# Fitting a minibinder to a Hymenobacter T9SS sorting domain

The surface to be covered consists of a few neighboring β-strands, a short helix and a loop near the start of the chain. It belongs to a T9SS type A sorting domain-containing protein from Hymenobacter.

Target sequence: MNTPHGDASFDAPTPELATSGDAIFPDIFPYPPAVEAQASSPFRLDQNYPNPFEGETTVPFVLNTAADVRLDLLDLSGRKVAGVVRKDRAAGAQSIKLNLRGLGLPAGDYLYQLQVTCQHGVFQQRLRMTAE

Starting binder, 73 residues: GEYYLTKAEFYKEKNSPNAYLIVYLKSKDGELIRIDYKGNKAIKIMKIILEKYPDFDIFYLSDGRIILIPEEQ

Folding the sequences together gives this model.
């Protein structure tokens, strides 16, 4: 017995899930910015706490304007190992909880990179964290 | 009893129906349940989870896994 939709219809509201061979989730690599501003950053990325940490840590940041944000976790070679996107974030203090144990990522040193896309362009900053 | 979602892990091969979904549930009494789905069922249930839990963070891992964890902010 099939569900009511039972066929290749992928009525996922967001993101779209497809069974016809397309990727279920969008490519989260950065889209090339048309223009990248070199002016003062419209956000402040702060040091994660606790650091060092076991299992979980919090990445705090402050947006000076409304923006989409993407937090990438990189190994020390600069290769992306995980990422999360939050769209339509209001200005103000915000944070993202990283649960490395929940993500199945090993202990070690990582870089975390916040990319902020706003009306003024695309901006990014990275800092280092230590998972024990 | 009533159960709530605490984590989901999803993987789908590109251009293939091969997929798995692992759902982690917890009851109010602290009972932990893991449910595994495969194939088309994993895909269909993942669509439902994404619609039902818009407040979960969606982590995209480089090995192709997608992990949903509560935002808890």
């Amino acid at each position: 017995m099939n569900t009511p939709h039972g066929d290749a219809s992928f009525d996922a509201p967001t993101p779209e899930l497809a069974t016809s061979g397309d990727a279920i989730f969008p490519d989260i690599f950065p889209y090339p910015p048309a223009v990248e501003a070199q002016a003062s950053s419209p956000f402040r990325l702060d040091q994660n706490y606790p650091n060092p940490f076991e299992g979980e840590t919090t990445v705090p940041f402050v947006l000076n304007t409304a923006a989409d944000v993407r937090l990438d976790l990189l190994d020390l070679s600069g290769r992306k190992v995980a990422g999360v996107v939050r769209k339509d974030r209001a200005a103000g203090a915000q944070s993202i909880k990283l649960n490395l144990r929940g993500l199945g990522l090993p202990a070690g040193d990582y870089l975390y990179q916040l990319q902020v896309t706003c009306q003024h362009g695309v901006f990014q900053q990275r800092l280092r964290m230590t998972a024990e | 009893g009533e159960y709530y979602l605490t984590k989901a892990e999803f993987y789908k091969e590109k251009n293939s129906p091969n997929a798995y979904l692992i759902v982690y549930l917890k009851s109010k009494d602290g009972e932990l349940i893991r449910i595994d789905y495969k194939g088309n069922k994993a895909i269909k249930i993942m669509k439902i989870i994404l619609e039902k839990y818009p407040d979960f963070d969606i982590f995209y891992l480089s090995d192709g896994r997608i992990i949903l964890i509560p935002e808890e902010q």

All structures and binding outcomes here are computed, and none has been measured. Each step mutates the current lead, initially the starting binder, and is compared with it.

## 1. I58M and Y60F

Are I58M and Y60F worth making? Probably not, as binding is predicted to fall. Both sit in the binder's fourth strand. I58 grazes target G83, V84 and V85, while Y60 rests against target F25 and I28 and shares a backbone hydrogen bond with G83. The variant has no reliable pose, and the two effects cannot be separated.

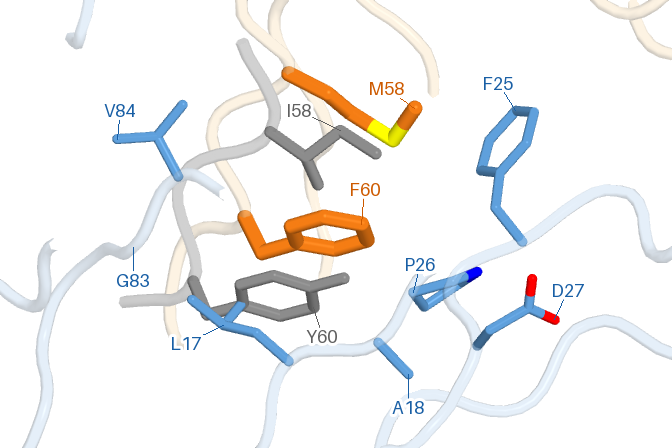
Y60F and I58M near target F25, G83 and V84, with old side chains gray, new ones orange and target residues blue. Dashes in these pictures mark polar contacts in a single prediction; the text follows the consensus of the predictions, so the two can differ.

## 2. E71Q

Would you expect E71Q to loosen the binder's hold? Yes, the modelled hold loosens. From a binder loop, E71 forms salt bridges with target R86 and R89. Glutamine lacks the necessary charge, which may matter in this design, though the variant's placement is too uncertain to tell.

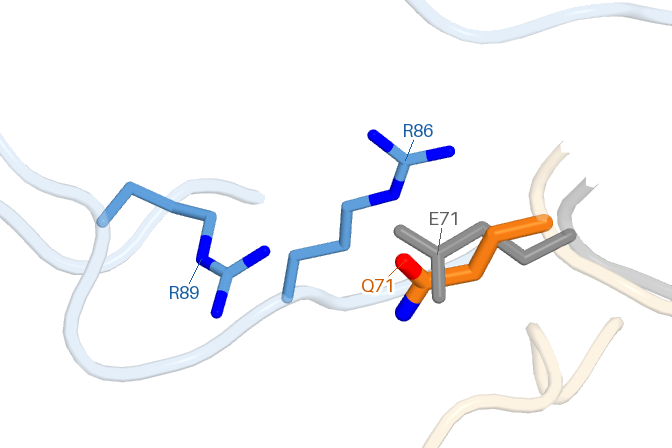
E71Q with target R86 and R89.

## 3. R65A

Can you order R65A without worrying about binding? No, a large drop is predicted. R65, in the binder's fifth strand, hydrogen-bonds to the backbone of target L103. Alanine's side chain cannot do that, but with no dependable pose for the variant, the cause remains open.

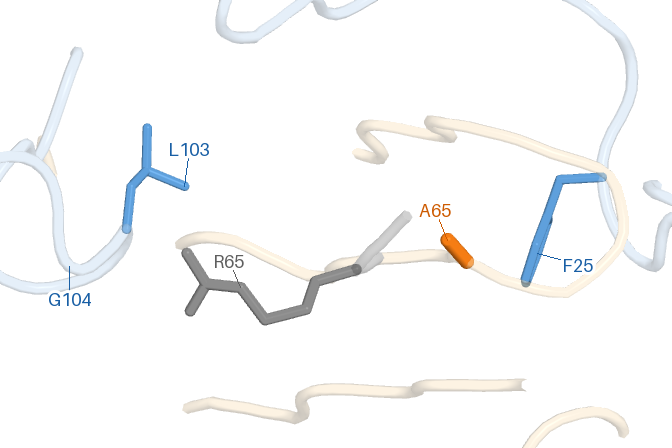
R65A, laid onto the earlier pose, with target F25, L103 and G104.

## 4. I69N and Q73L

Do I69N and Q73L strengthen, weaken or preserve binding? They weaken it greatly, by this estimate. Fifth-strand I69 lies against target L103, while the binder's terminal Q73 only brushes target R86 and K97. Polar asparagine plausibly suits a leucine neighbor poorly, but no clear pose emerges and neither mutation is tested alone.

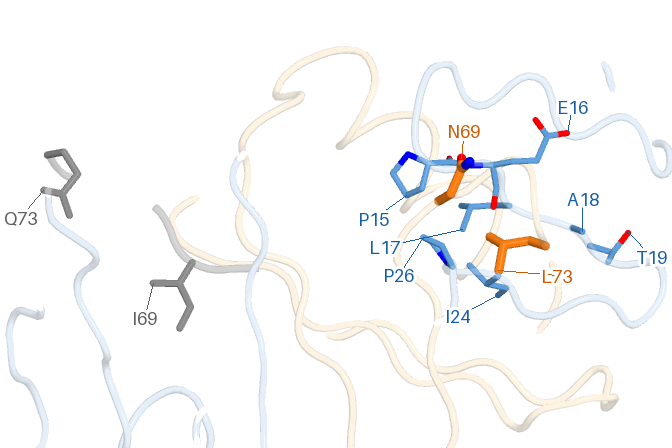
I69N and Q73L, laid onto the earlier pose, with target residues including L17, I24 and P26.

## 5. I58Y

Is I58Y worth pursuing? No, it is predicted to bind worse, and its position on the target is uncertain. Isoleucine makes only slight contact here, so bulky tyrosine may crowd the site or disturb the binder's strand.

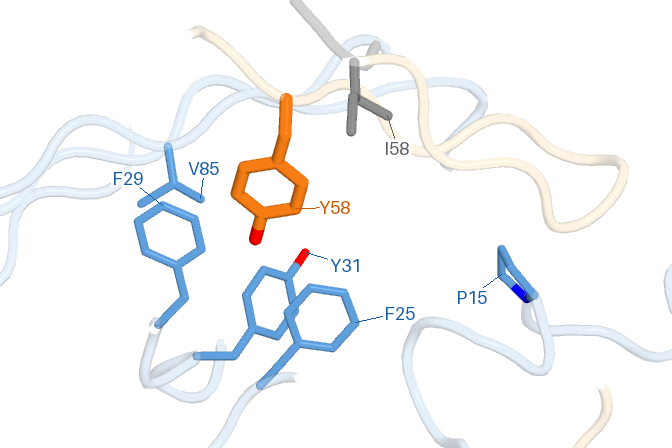
I58Y with target residues including F25, F29 and V85.

## 6. I66T and E71K

What is the verdict on I66T with E71K? Unfavorable, with weaker binding expected. Threonine offers less nonpolar surface where fifth-strand I66 meets target F25, and lysine puts a positive charge where E71 pairs with two target arginines. Repulsion is a reasonable guess, without a trustworthy pose to support it.

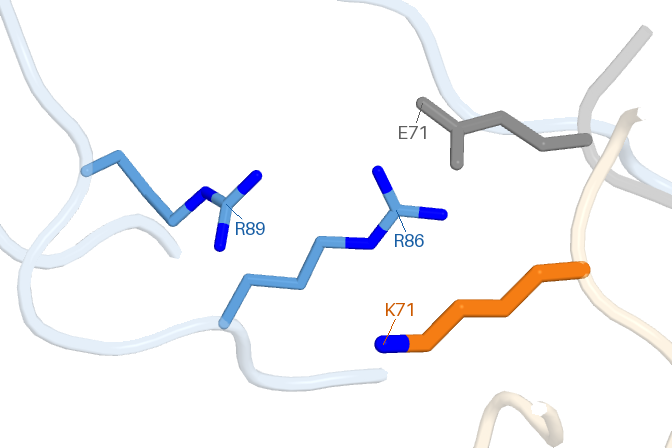
E71K with target R86 and R89.

## 7. F10Y and I58V

Are F10Y and I58V worth a try? Probably yes, since a gain in binding is predicted. In the binder's first strand, F10 touches target F25, whereas Y10 finds no consistent partner. V58 grazes the same residues as I58. The pose shifts and binder R65 loses its hydrogen bond, so the contacts do not explain the gain. Both mutations enter the current lead.

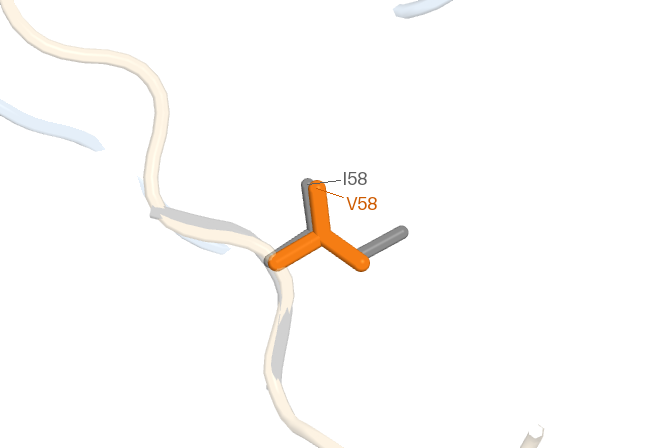
I58V, with the old binder laid onto the new pose and no target residue close enough to draw.

## 8. F59W

Would F59W loosen the hold? No, it is predicted to tighten it greatly. Fourth-strand F59 sits against target V84, L98 and L103. Tryptophan keeps all three and adds target L73 and G83, suggesting that its larger ring fills this hydrophobic patch better. As the pose adjusts, binder Y60 reaches target P26 and the R65 hydrogen bond returns. W59 is carried forward.

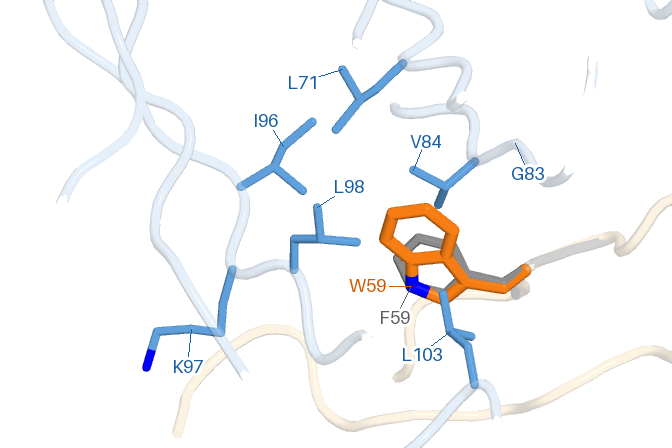
F59W, with the old binder laid onto the new pose, among target residues including V84, L98 and L103.

## 9. Y10A

Can you order Y10A without risking binding? No, computed binding drops. In the current lead, Y10 leans on target L17. Alanine touches target F25 instead, and in the shifted pose binder W59 loses target L73 and binder Y60 loses target P26. Tyrosine may therefore help position the whole binder.

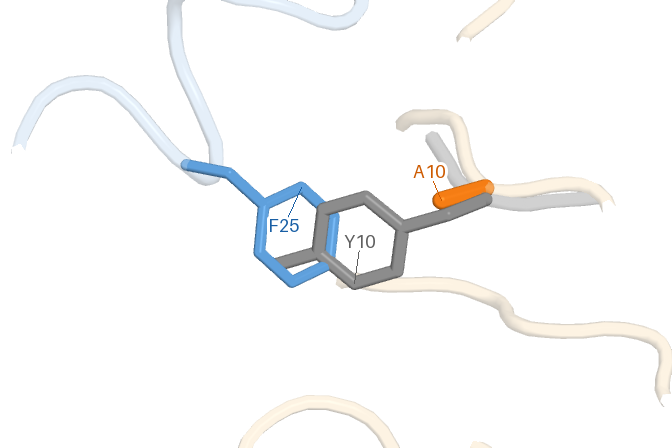
Y10A, with the old binder laid onto the new pose, near target F25.

## 10. E71Q

Does E71Q strengthen, weaken or preserve binding in the current lead? It strengthens it, by this estimate, and is kept. Unlike in step 2, E71 has no salt bridges to lose. It simply lies against target R86, as glutamine also does. That may explain why the charge is now dispensable, but not the gain, since the shifted pose loses binder Y60's contact with target P26 and the R65 hydrogen bond.

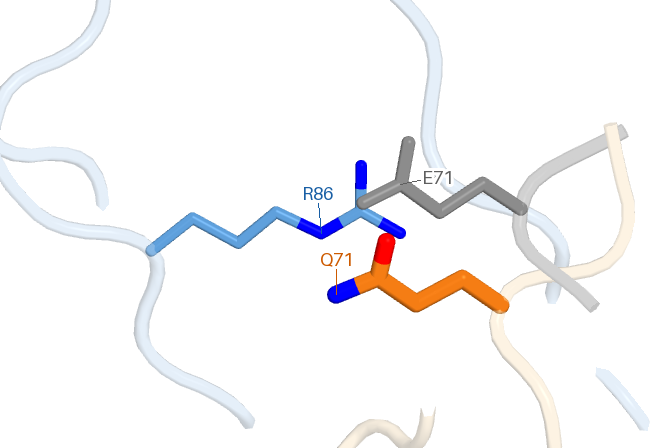
E71Q with target R86.

## 11. Y10F

Is Y10F worth pursuing? No, the model has it binding worse. Removing the hydroxyl costs the contact with target L17, although binder Y60 picks up target I28 as the pose moves. Together with Y10A, this suggests a preference for tyrosine beyond its ring alone.

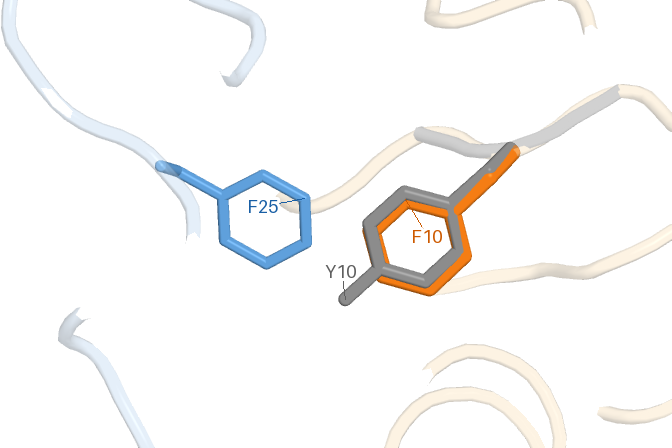
Y10F, with the old binder laid onto the new pose, near target F25.

## 12. K47H and Y60H

What is the verdict on K47H with Y60H? Indifferent, with no real change predicted. At position 47, in the binder's helix, neither residue makes lasting target contact. H60 gives up target F25 but retains the backbone hydrogen bond to target G83, which may be this position's more important job. The current lead stays.

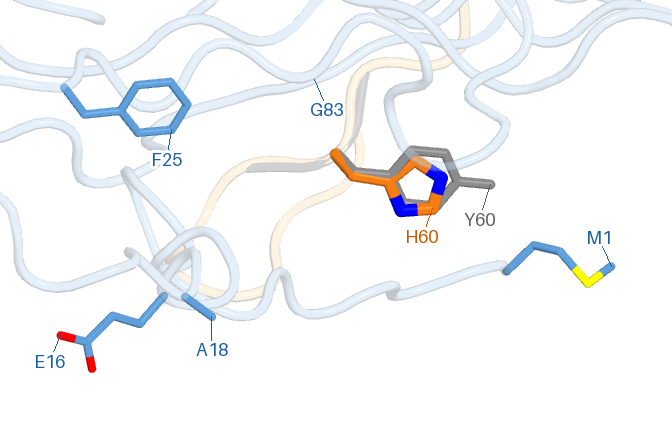
Y60H with target residues including F25 and G83.

## 13. E13L and E51Q

Are E13L and E51Q worth making? Probably not, as binding is predicted to fall sharply. Neither loop position 13 nor helix position 51 consistently touches the target, before or after. The binder loses two negative charges and adopts a different pose, but direct contacts offer no explanation.

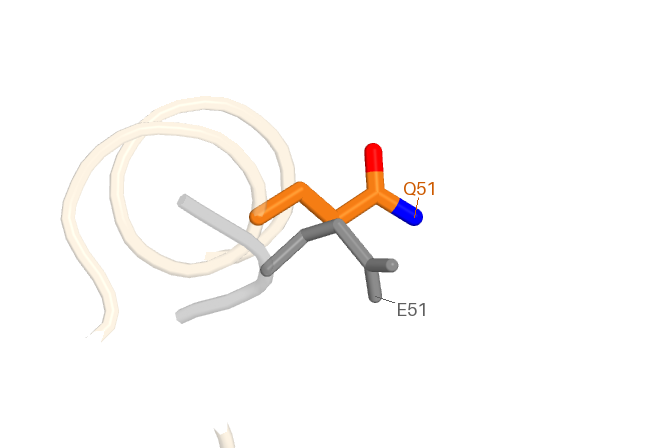
E51Q, with the old binder laid onto the new pose and no target residue close enough to draw.

## 14. E72N

Would you expect E72N to loosen the hold? No, the predicted hold is about the same. E72, in the binder's tail, now only skims target K97, so asparagine probably sacrifices little by losing that contact. The mutation is not kept.

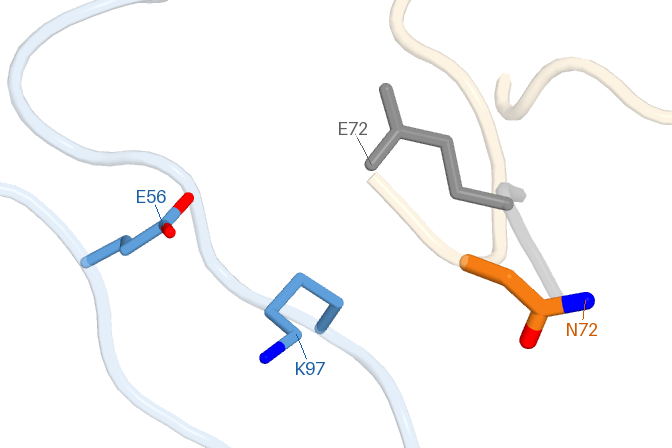
E72N with target E56 and K97.

## 15. K7I and I48V

Can you safely order K7I with I48V? No, binding is expected to drop. First-strand K7 hydrogen-bonds to the backbone of target G102, which isoleucine can only rest against. In the binder's helix, V48 gains a faint contact with target L17. Binder I66 also gains target F25, while binder I69 loses target G102. The missing hydrogen bond is a plausible but unisolated cause.

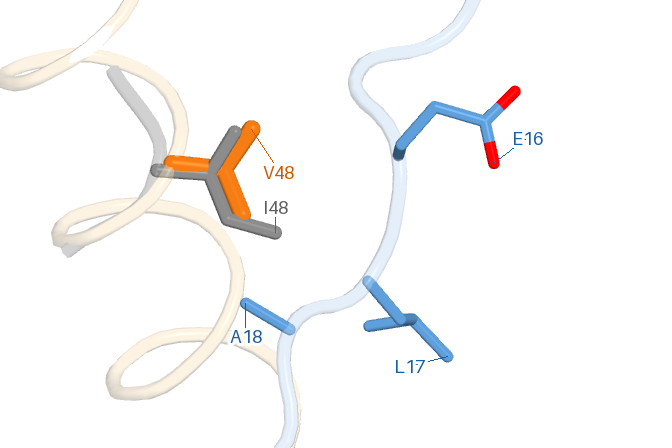
I48V, with the old binder laid onto the new pose, near target E16, L17 and A18.

## 16. I66T

Does I66T alone strengthen, weaken or preserve binding? It preserves it, by this estimate. I66 now only brushes target L17, and threonine loses even that, apparently at little cost. This does not settle its role in step 6, where I66 starts against target F25. The current lead stays.

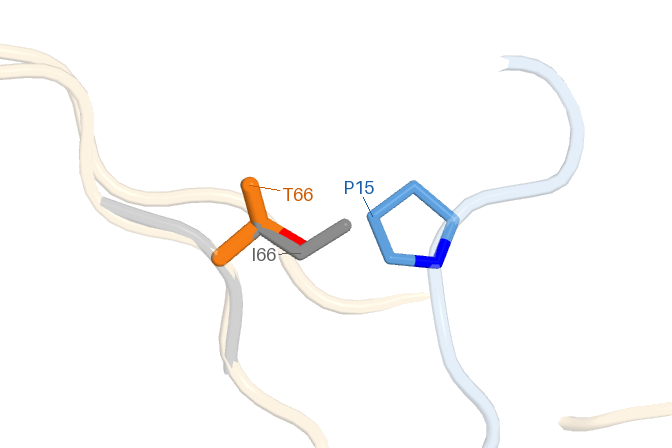
I66T, with the old binder laid onto the new pose, near target P15.

## What this target wants

The best design, from step 10, carries F10Y, I58V, F59W and E71Q. It has a confidently modelled interface and is predicted to bind far better than the start.

Final binder: GEYYLTKAEYYKEKNSPNAYLIVYLKSKDGELIRIDYKGNKAIKIMKIILEKYPDFDVWYLSDGRIILIPQEQ

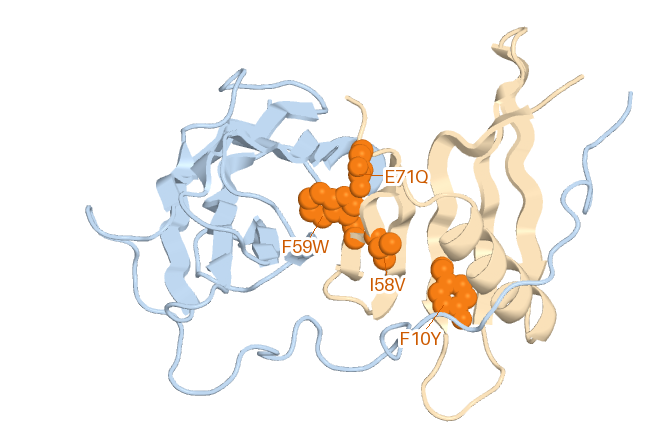
The final complex, with the target pale blue, the binder pale orange and side chains that differ from the start as orange spheres.

The predictions favor a binder strand paired with the target's, through backbone hydrogen bonds from Y60 to target G83 and from S62 to target V81. The clearest side-chain preference is tryptophan at binder position 59, against target L73, V84, L98 and L103. Nonpolar residues extend this core, with binder L61 on target A82 and binder I67 and I69 on target L103.

Around it, the predictions favor tyrosine at binder position 10, joining M46 and L50 against target L17. Binder K7 supplies a hydrogen bond to target G102, and binder D57 a salt bridge to target R86. Position 71 prefers glutamate while it forms salt bridges, and glutamine in the later design where it does not.

The predictions argue against tyrosine at binder position 58, alanine at 65, and alanine or phenylalanine at 10 in the improved designs. Polar residues at 69, lysine at 71 and replacing K7 or the E13 and E51 pair also call for caution, though that evidence comes only from paired mutations.